# Nanobody mutations against a Eubacteriales tail assembly chaperone

The nanobody covers a largely helical surface of its target, a tail assembly chaperone from Eubacteriales. The patch is rich in acidic side chains, interspersed with alanines, glutamines, prolines and aromatic rings.

Target sequence: MDKKLLDALAAKAEQRKADKTKAKQFEVGGQKLDFVKLGHTAQLDAYEAFLAAREQPSQMLDVGAQLIYDCCPALQDPELHTALGVTDPYDVIWVLMDVREVNELAASLFAWLGLIAGDEDEDPAKN

Starting nanobody: EVQLVESGGGLVQPGGSLRLSCAASGFTFSNYVMSWVRQAPGKGLEWIGEIFFYGYTKYNPSLKSLVTISRDNSKNTLYLQMNSLRAEDTATYYCTARPFAQRSGLRGMQYWGQGTTVTVSS

Computed backbone of the complex, before any changes:
């Protein structure tokens, strides 16, 4: 294998690995919390759940709440679950957020993760 | 007819280990996320975790260090490995299934087994 090509592909792999660990802050319950991107398998599962639920608003809200939970390590802390009295970890979302908040944050997360078309849909003139 | 049949429950001493099994039939196993749920005597349901047909797992963070979920798709069988068991792990353990589009956790469960009882007694 060409060493230059090998080095370029290895560098790209390292860049993708580093990008997956980058955090971005979003607001949950009045607090700015760190969100991290999902791993490859989890992204595929989130995308398939989105496609399956996209024509059913109540399912889409549930998929959104799950995405918020899965991307936010602070919401996954057992001390938080004990303090909030939840035995289903995903109920944390509905204790802390209402439907509007979940809907708005989930849309931002899907775009941030690249699971739906973002600003490209708003500028179709570049066809 | 959908059936989820748990087995492997019983009496175990504190610090012991136990492996539960769940035989599934009557539905396309690969279309479902399989899960374990438990209920201690006099308590509510507690979600343990789930496994996708690709092997991706999600766990209740409170239980993650104690349990391992696996599945054998060729045998339509779900497993729960439990280690370092304590008296508080005494419960009825249920095998459950949800469609992929449903939420993780208790609310999305479509099929439930009858449960198998685990007793951790000193």
């Amino acid at each position: 294998m060409d060493k230059k090509l090998l080095d370029a592909l290895a560098a790209k792999a390292e860049q993708r690995k580093a990008d997956k660990t980058k955090a971005k802050q979003f607001e949950v319950g009045g607090q700015k919390l760190d969100f991290v991107k999902l791993g490859h398998t989890a992204q595929l599962d989130a995308y398939e759940a989105f496609l399956a639920a996209r024509e059913q608003p109540s399912q889409m809200l549930d998929v959104g709440a799950q995405l918020i939970y899965d991307c936010c390590p602070a919401l996954q802390d057992p001390e938080l679950h004990t303090a909030l009295g939840v035995t289903d970890p995903y109920d944390v979302i509905w204790v802390l957020m209402d439907v509007r908040e979940v809907n708005e944050l989930a849309a931002s997360l899907f775009a941030w993760l690249g699971l739906i078309a973002g600003d490209e849909d708003e500028d179709p003139a570049k066809n | 007819e959908v059936q989820l049949v748990e087995s492997g429950g019983g009496l175990v001493q504190p610090g012991g280990s136990l492996r539960l099994s769940c035989a599934a039939s009557g539905f396309t196993f690969s279309n479902y996320v399989m899960s374990w749920v438990r209920q201690a005597p006099g308590k509510g349901l507690e979600w343990i975790g789930e496994i996708f047909f690709y092997g991706y797992t999600k766990y209740n963070p409170s239980l993650k260090s104690l349990v391992t979920i696996s599945r054998d798709n060729s045998k339509n069988t779900l497993y729960l490995q439990m280690n370092s068991l304590r008296a508080e792990d005494t419960a009825t353990y249920y095998c459950t299934a949800r469609p992929f589009a449903q939420r993780s956790g208790l609310r999305g469960m479509q099929y439930w087994g009858q449960g198998t009882t685990v007793t951790v007694s000193s």

Every structure and outcome here comes from a computational model, and none has been confirmed by experiment. Each mutant is compared with the parent sequence, meaning the best design so far. Mutations are always in the nanobody, and numbering runs sequentially along each chain instead of following an antibody scheme.

## Arginine 107 to tyrosine

Predicted affinity falls when arginine 107, in the CDR3 loop, becomes tyrosine. Arg107 forms a salt bridge with target Asp62, which a neutral ring cannot replace. The mutant has no reliable modelled placement, so it is unclear whether lost charge or added bulk is responsible. Arg107 stays.

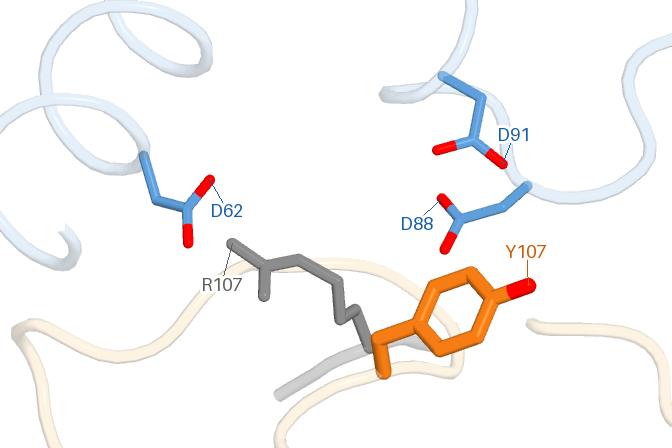
Arginine 107 to tyrosine, with the old side chain gray, the new one orange and target Asp62, Asp88 and Asp91 blue. Here and below, any dashes link polar atoms that lie close in one sampled model; some don't hold up in repeat predictions, and the text doesn't count them.

## Phenylalanine 53 to leucine

The calculation favors phenylalanine 53 to leucine in CDR2, and this mutant becomes the parent sequence. Phe53 has no steady target contact, and Leu53 only grazes target Asp45. The benefit may be indirect: binder Tyr54 now rests against target Leu44 and Asp45, and binder Lys58 against target Asp70. In exchange, binder Leu45 loses a backbone hydrogen bond to target Thr87, and binder Leu106 stops packing against target Asp88.

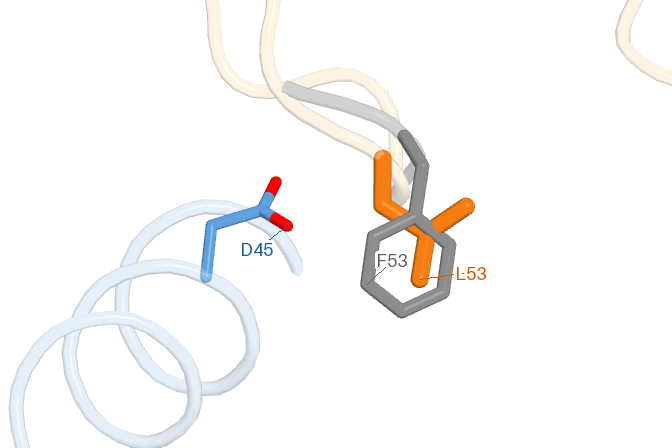
Phenylalanine 53 to leucine near target Asp45, with the old binder laid onto the new pose.

## Lysine 58 to valine

Lysine 58 to valine, in CDR2, is strongly disfavored and is dropped. Lys58 lies against target Asp70 and forms a salt bridge with it. Valine has neither the reach nor the charge for this, which may be why the model cannot place the mutant with confidence.

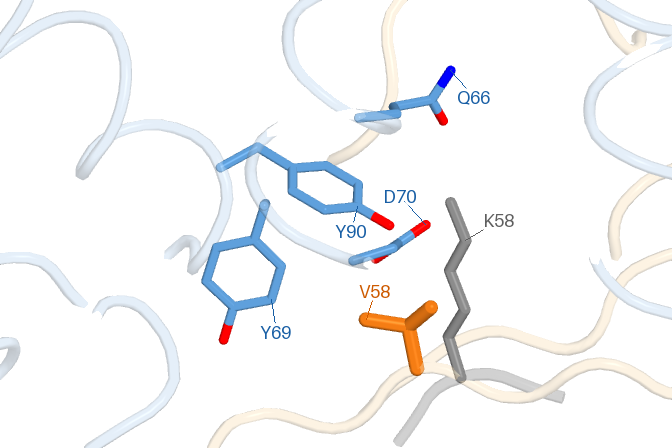
Lysine 58 to valine beside target Gln66, Tyr69, Asp70 and Tyr90.

## Phenylalanine 52 to alanine

With phenylalanine 52 to alanine in CDR2, predicted affinity rises sharply, and the mutation is carried forward. Both side chains sit against target Asp45, so a methyl group may simply fit beside this carboxylate better than a large hydrophobic ring. Binder Leu106 regains its packing against target Asp88, while binder Tyr54 and Ala101 lose theirs against target Asp45 and Gln59, respectively. These shifts alone do not explain so large a gain.

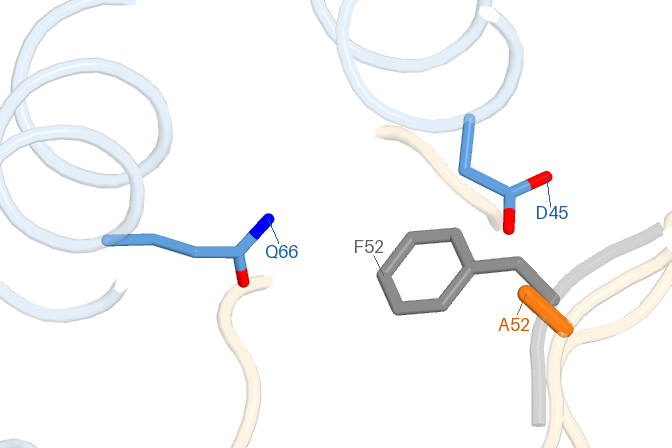
Phenylalanine 52 to alanine beside target Asp45 and Gln66.

## Glycine 105 to leucine

Changing glycine 105 to leucine in CDR3 lowers predicted affinity steeply, so glycine stays. Gly105 just brushes target Asp88 and Tyr90, and the mutant yields no dependable pose. The loop may need glycine's backbone freedom, or may lack room for a large side chain.

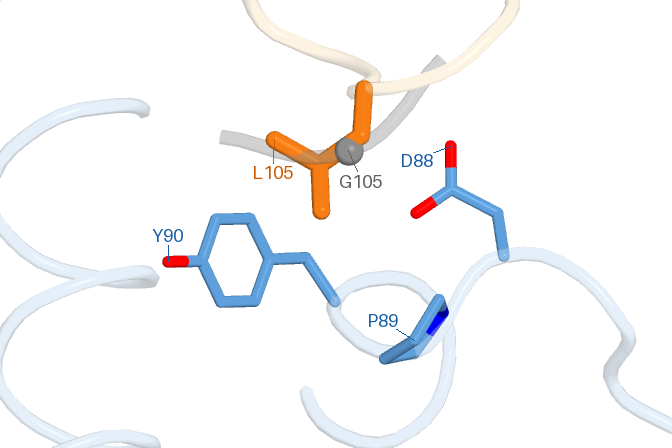
Glycine 105 to leucine near target Asp88, Pro89 and Tyr90.

## Arginine 103 to asparagine

The calculation strongly disfavors arginine 103 to asparagine in CDR3, and the parent sequence stands. Arg103 forms salt bridges with target Asp88 and Asp91 while lying against Asp62 and Tyr90. The shorter, neutral Asn103 keeps only the Asp62 contact, and binder Arg107 loses its own salt bridge. Binder Leu53 and Tyr54 gain backbone hydrogen bonds to target Asp45, apparently too little to offset the lost charge pairing.

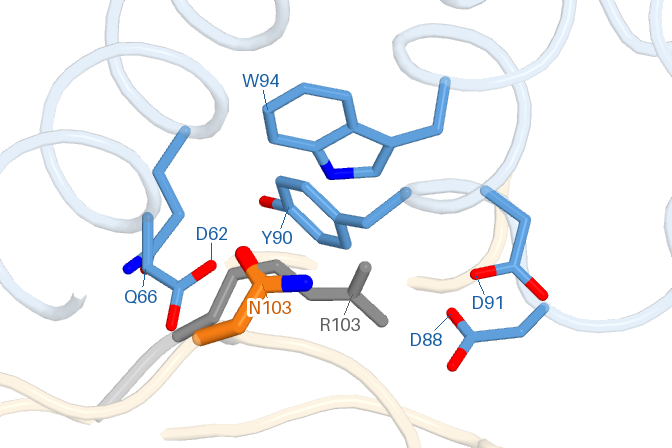
Arginine 103 to asparagine among target Asp62, Asp88, Tyr90 and Asp91.

## Arginine 107 to histidine

Arginine 107 to histidine leaves predicted affinity about level and is not adopted. The salt bridge to target Asp62 gives way to faint contact with Asp62 and Asp88. In this parent sequence, that bridge seems to contribute little.

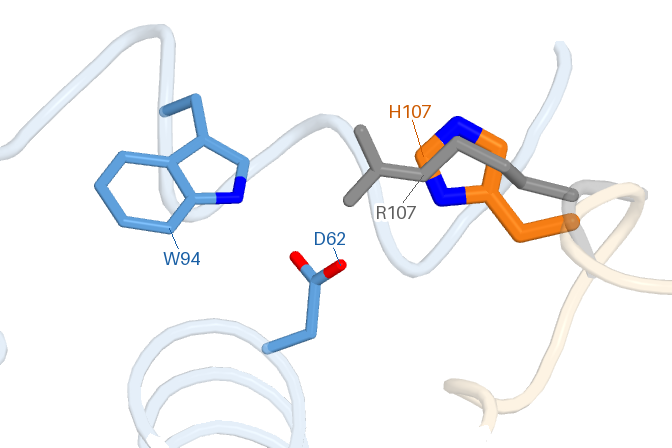
Arginine 107 to histidine near target Asp62 and Trp94.

## Lysine 58 to isoleucine

Predicted affinity falls sharply with lysine 58 to isoleucine, and lysine is retained. Isoleucine cannot reproduce the salt bridge to target Asp70, and the mutant's placement is uncertain. As with valine, a branched hydrocarbon appears to be a poor substitute for a long, positively charged side chain.

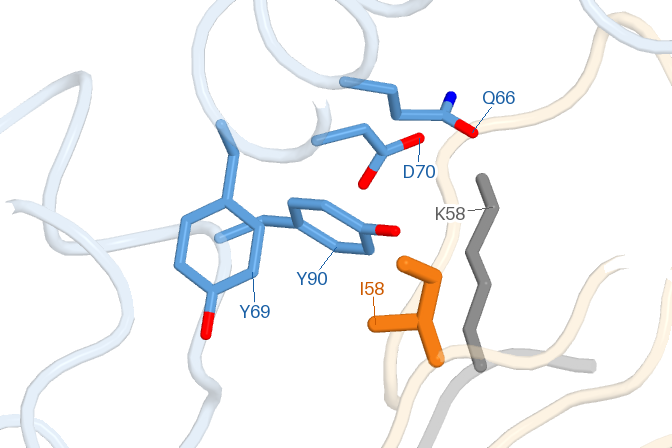
Lysine 58 to isoleucine beside target Gln66, Tyr69, Asp70 and Tyr90.

## Glycine 105 to tryptophan

Glycine 105 to tryptophan is heavily disfavored by the calculation and is set aside. The largest side chain goes where glycine only skims target Asp88 and Tyr90, and no trustworthy pose results. Together with the leucine mutant, this suggests that a residue with little contact can still be tightly restricted by space or loop shape.

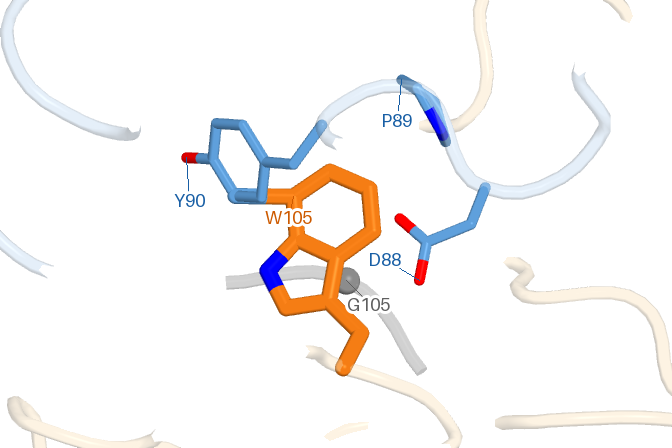
Glycine 105 to tryptophan near target Asp88, Pro89 and Tyr90.

## Leucine 53 to arginine

The calculation is essentially indifferent to leucine 53 to arginine, so Leu53 remains. Arg53 trades a glancing contact with target Asp45 for a salt bridge with target Glu48. The cost of ordering a flexible side chain and stripping water from the charges may cancel that gain.

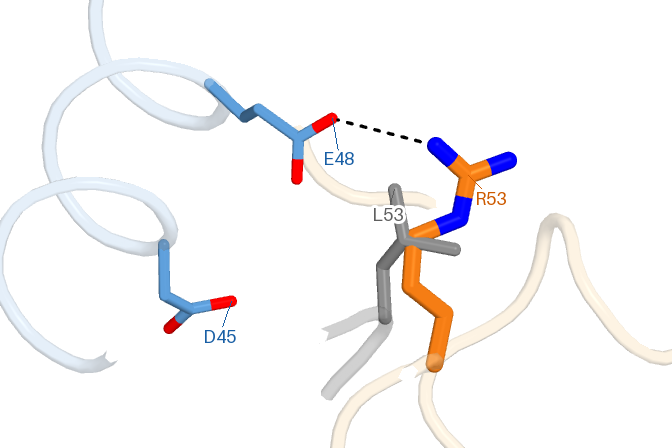
Leucine 53 to arginine beside target Asp45 and Glu48.

## Arginine 103 to tyrosine

Arginine 103 to tyrosine brings a large fall in predicted affinity and is discarded. Tyr103 still rests against target Asp62 and Tyr90 and hydrogen bonds to the Tyr90 backbone, but the salt bridges to Asp88 and Asp91 are gone. Binder Phe100 gains packing against target Ala49, while binder Leu106 loses it against Asp88. Since asparagine also fares badly, charge is probably what this position needs.

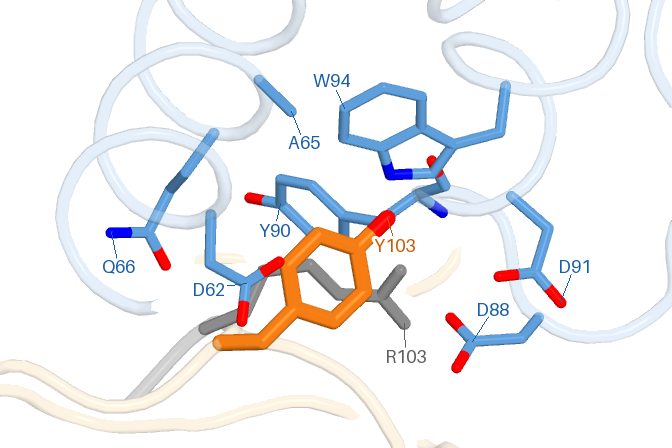
Arginine 103 to tyrosine among target Asp62, Asp88, Tyr90 and Asp91.

## Tyrosine 56 to serine

Predicted affinity rises with tyrosine 56 to serine in CDR2, giving a new parent sequence. Ser56 keeps the contacts with target Thr41 and Ala42 and adds side-chain and backbone hydrogen bonds to target Asp45. The backbones of binder Leu53 and Tyr54 also bond to Asp45, and Tyr54 packs against it again. A small polar residue seems to let the loop close around this carboxylate.

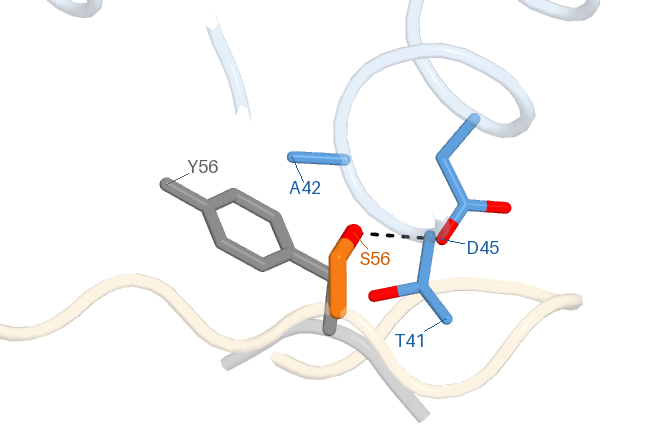
Tyrosine 56 to serine beside target Thr41, Ala42 and Asp45.

## Alanine 101 to isoleucine

Alanine 101 to isoleucine, in CDR3, is disfavored by the calculation and is not kept. Ile101 preserves alanine's contacts with target Ala52 and Ala53 and also reaches Gln56 and Gln59. More contact does not help here, perhaps because a bulky hydrocarbon crowds those polar amides.

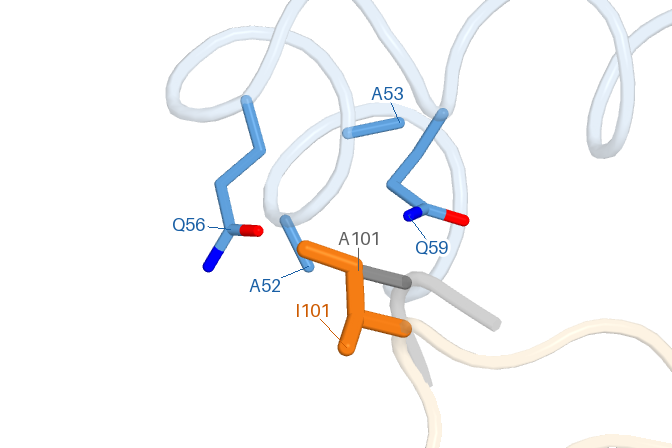
Alanine 101 to isoleucine near target Ala52, Ala53, Gln56 and Gln59.

## Serine 56 to methionine

When serine 56 becomes methionine, predicted affinity drops steeply, so serine stays. Met56 touches only target Ala42, giving up the Thr41 contact and the hydrogen bonds to Asp45. Binder Leu53 also loses its backbone bond to Asp45, which suggests that serine supports the surrounding network.

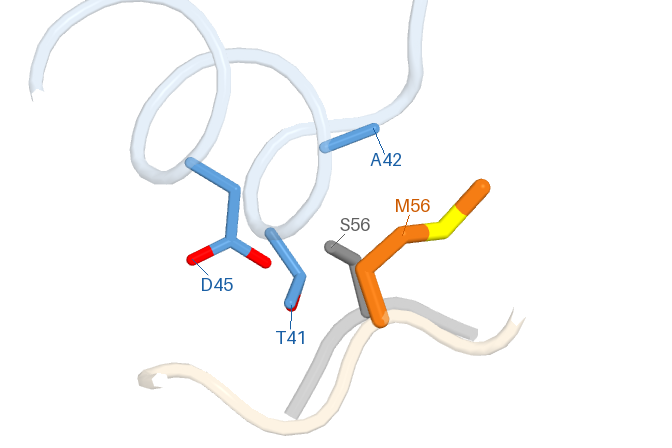
Serine 56 to methionine beside target Thr41, Ala42 and Asp45.

## Alanine 101 to glycine

Alanine 101 to glycine makes little difference to the calculation, and the parent sequence is unchanged. Packing against target Ala52 and Ala53 fades to light contact with these and with Ala49, Gln59 and Val63. Given the isoleucine result, staying small seems to matter more than the methyl group itself.

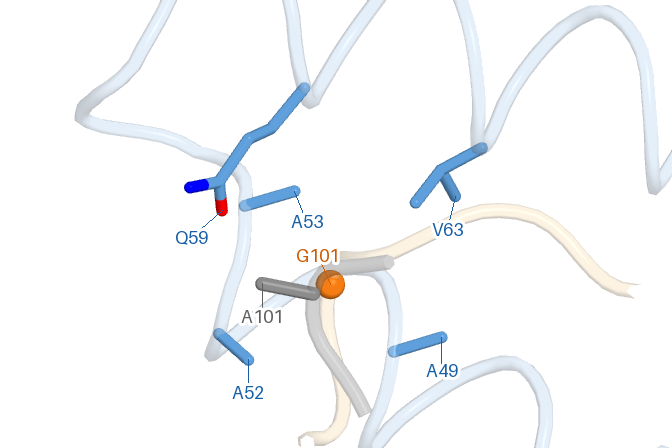
Alanine 101 to glycine near target Ala49, Ala52, Ala53, Gln59 and Val63.

## Arginine 107 to asparagine

Predicted affinity holds roughly steady with arginine 107 to asparagine, which is not carried forward. Asn107 loses the salt bridge to target Asp62 and scarcely reaches Asp88. Histidine is tolerated too, so tyrosine's penalty more likely reflects its bulk, or the earlier parent sequence, than missing charge.

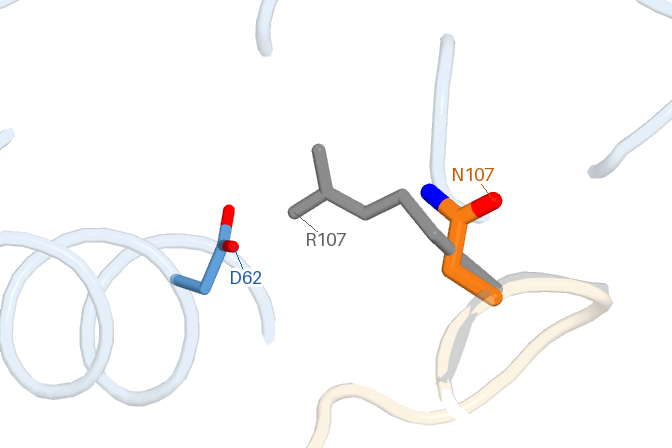
Arginine 107 to asparagine near target Asp62.

## The final design and what the target wants

The best design combines phenylalanine 52 to alanine, phenylalanine 53 to leucine and tyrosine 56 to serine. Its interface is modelled with confidence, and its predicted affinity is far above that of the start.

Final nanobody: EVQLVESGGGLVQPGGSLRLSCAASGFTFSNYVMSWVRQAPGKGLEWIGEIALYGSTKYNPSLKSLVTISRDNSKNTLYLQMNSLRAEDTATYYCTARPFAQRSGLRGMQYWGQGTTVTVSS

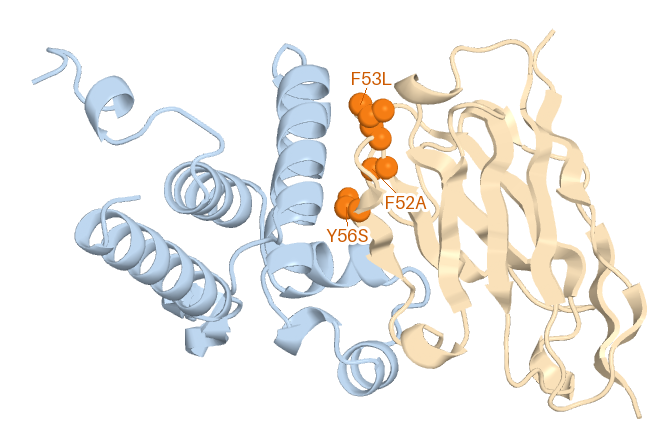
The final complex, with the target pale blue, the binder pale orange and the side chains that differ from the start as orange spheres.

The predictions favor long, positive side chains at two binder positions: Lys58 against target Asp70, and Arg103 against target Asp88 and Asp91. Salt bridges from positions 53 and 107 appear optional. Around target Asp45, they favor a CDR2 with small Ala52, leucine or arginine at 53, and Ser56, whose hydroxyl joins the loop's backbone in hydrogen bonding.

Other modelled contacts remain untested by mutation. Framework Trp47 and Pro61 both meet target Pro89, while CDR3 Phe100, Ser104 and Leu106 engage target Glu48, Gln66 and Asp88, respectively.

In CDR3, the predictions favor glycine at 105 and alanine or glycine at 101. They argue against bulk at either position, neutral replacements at 58 or 103, phenylalanine at 52 or 53, tyrosine or methionine at 56, and tyrosine at 107.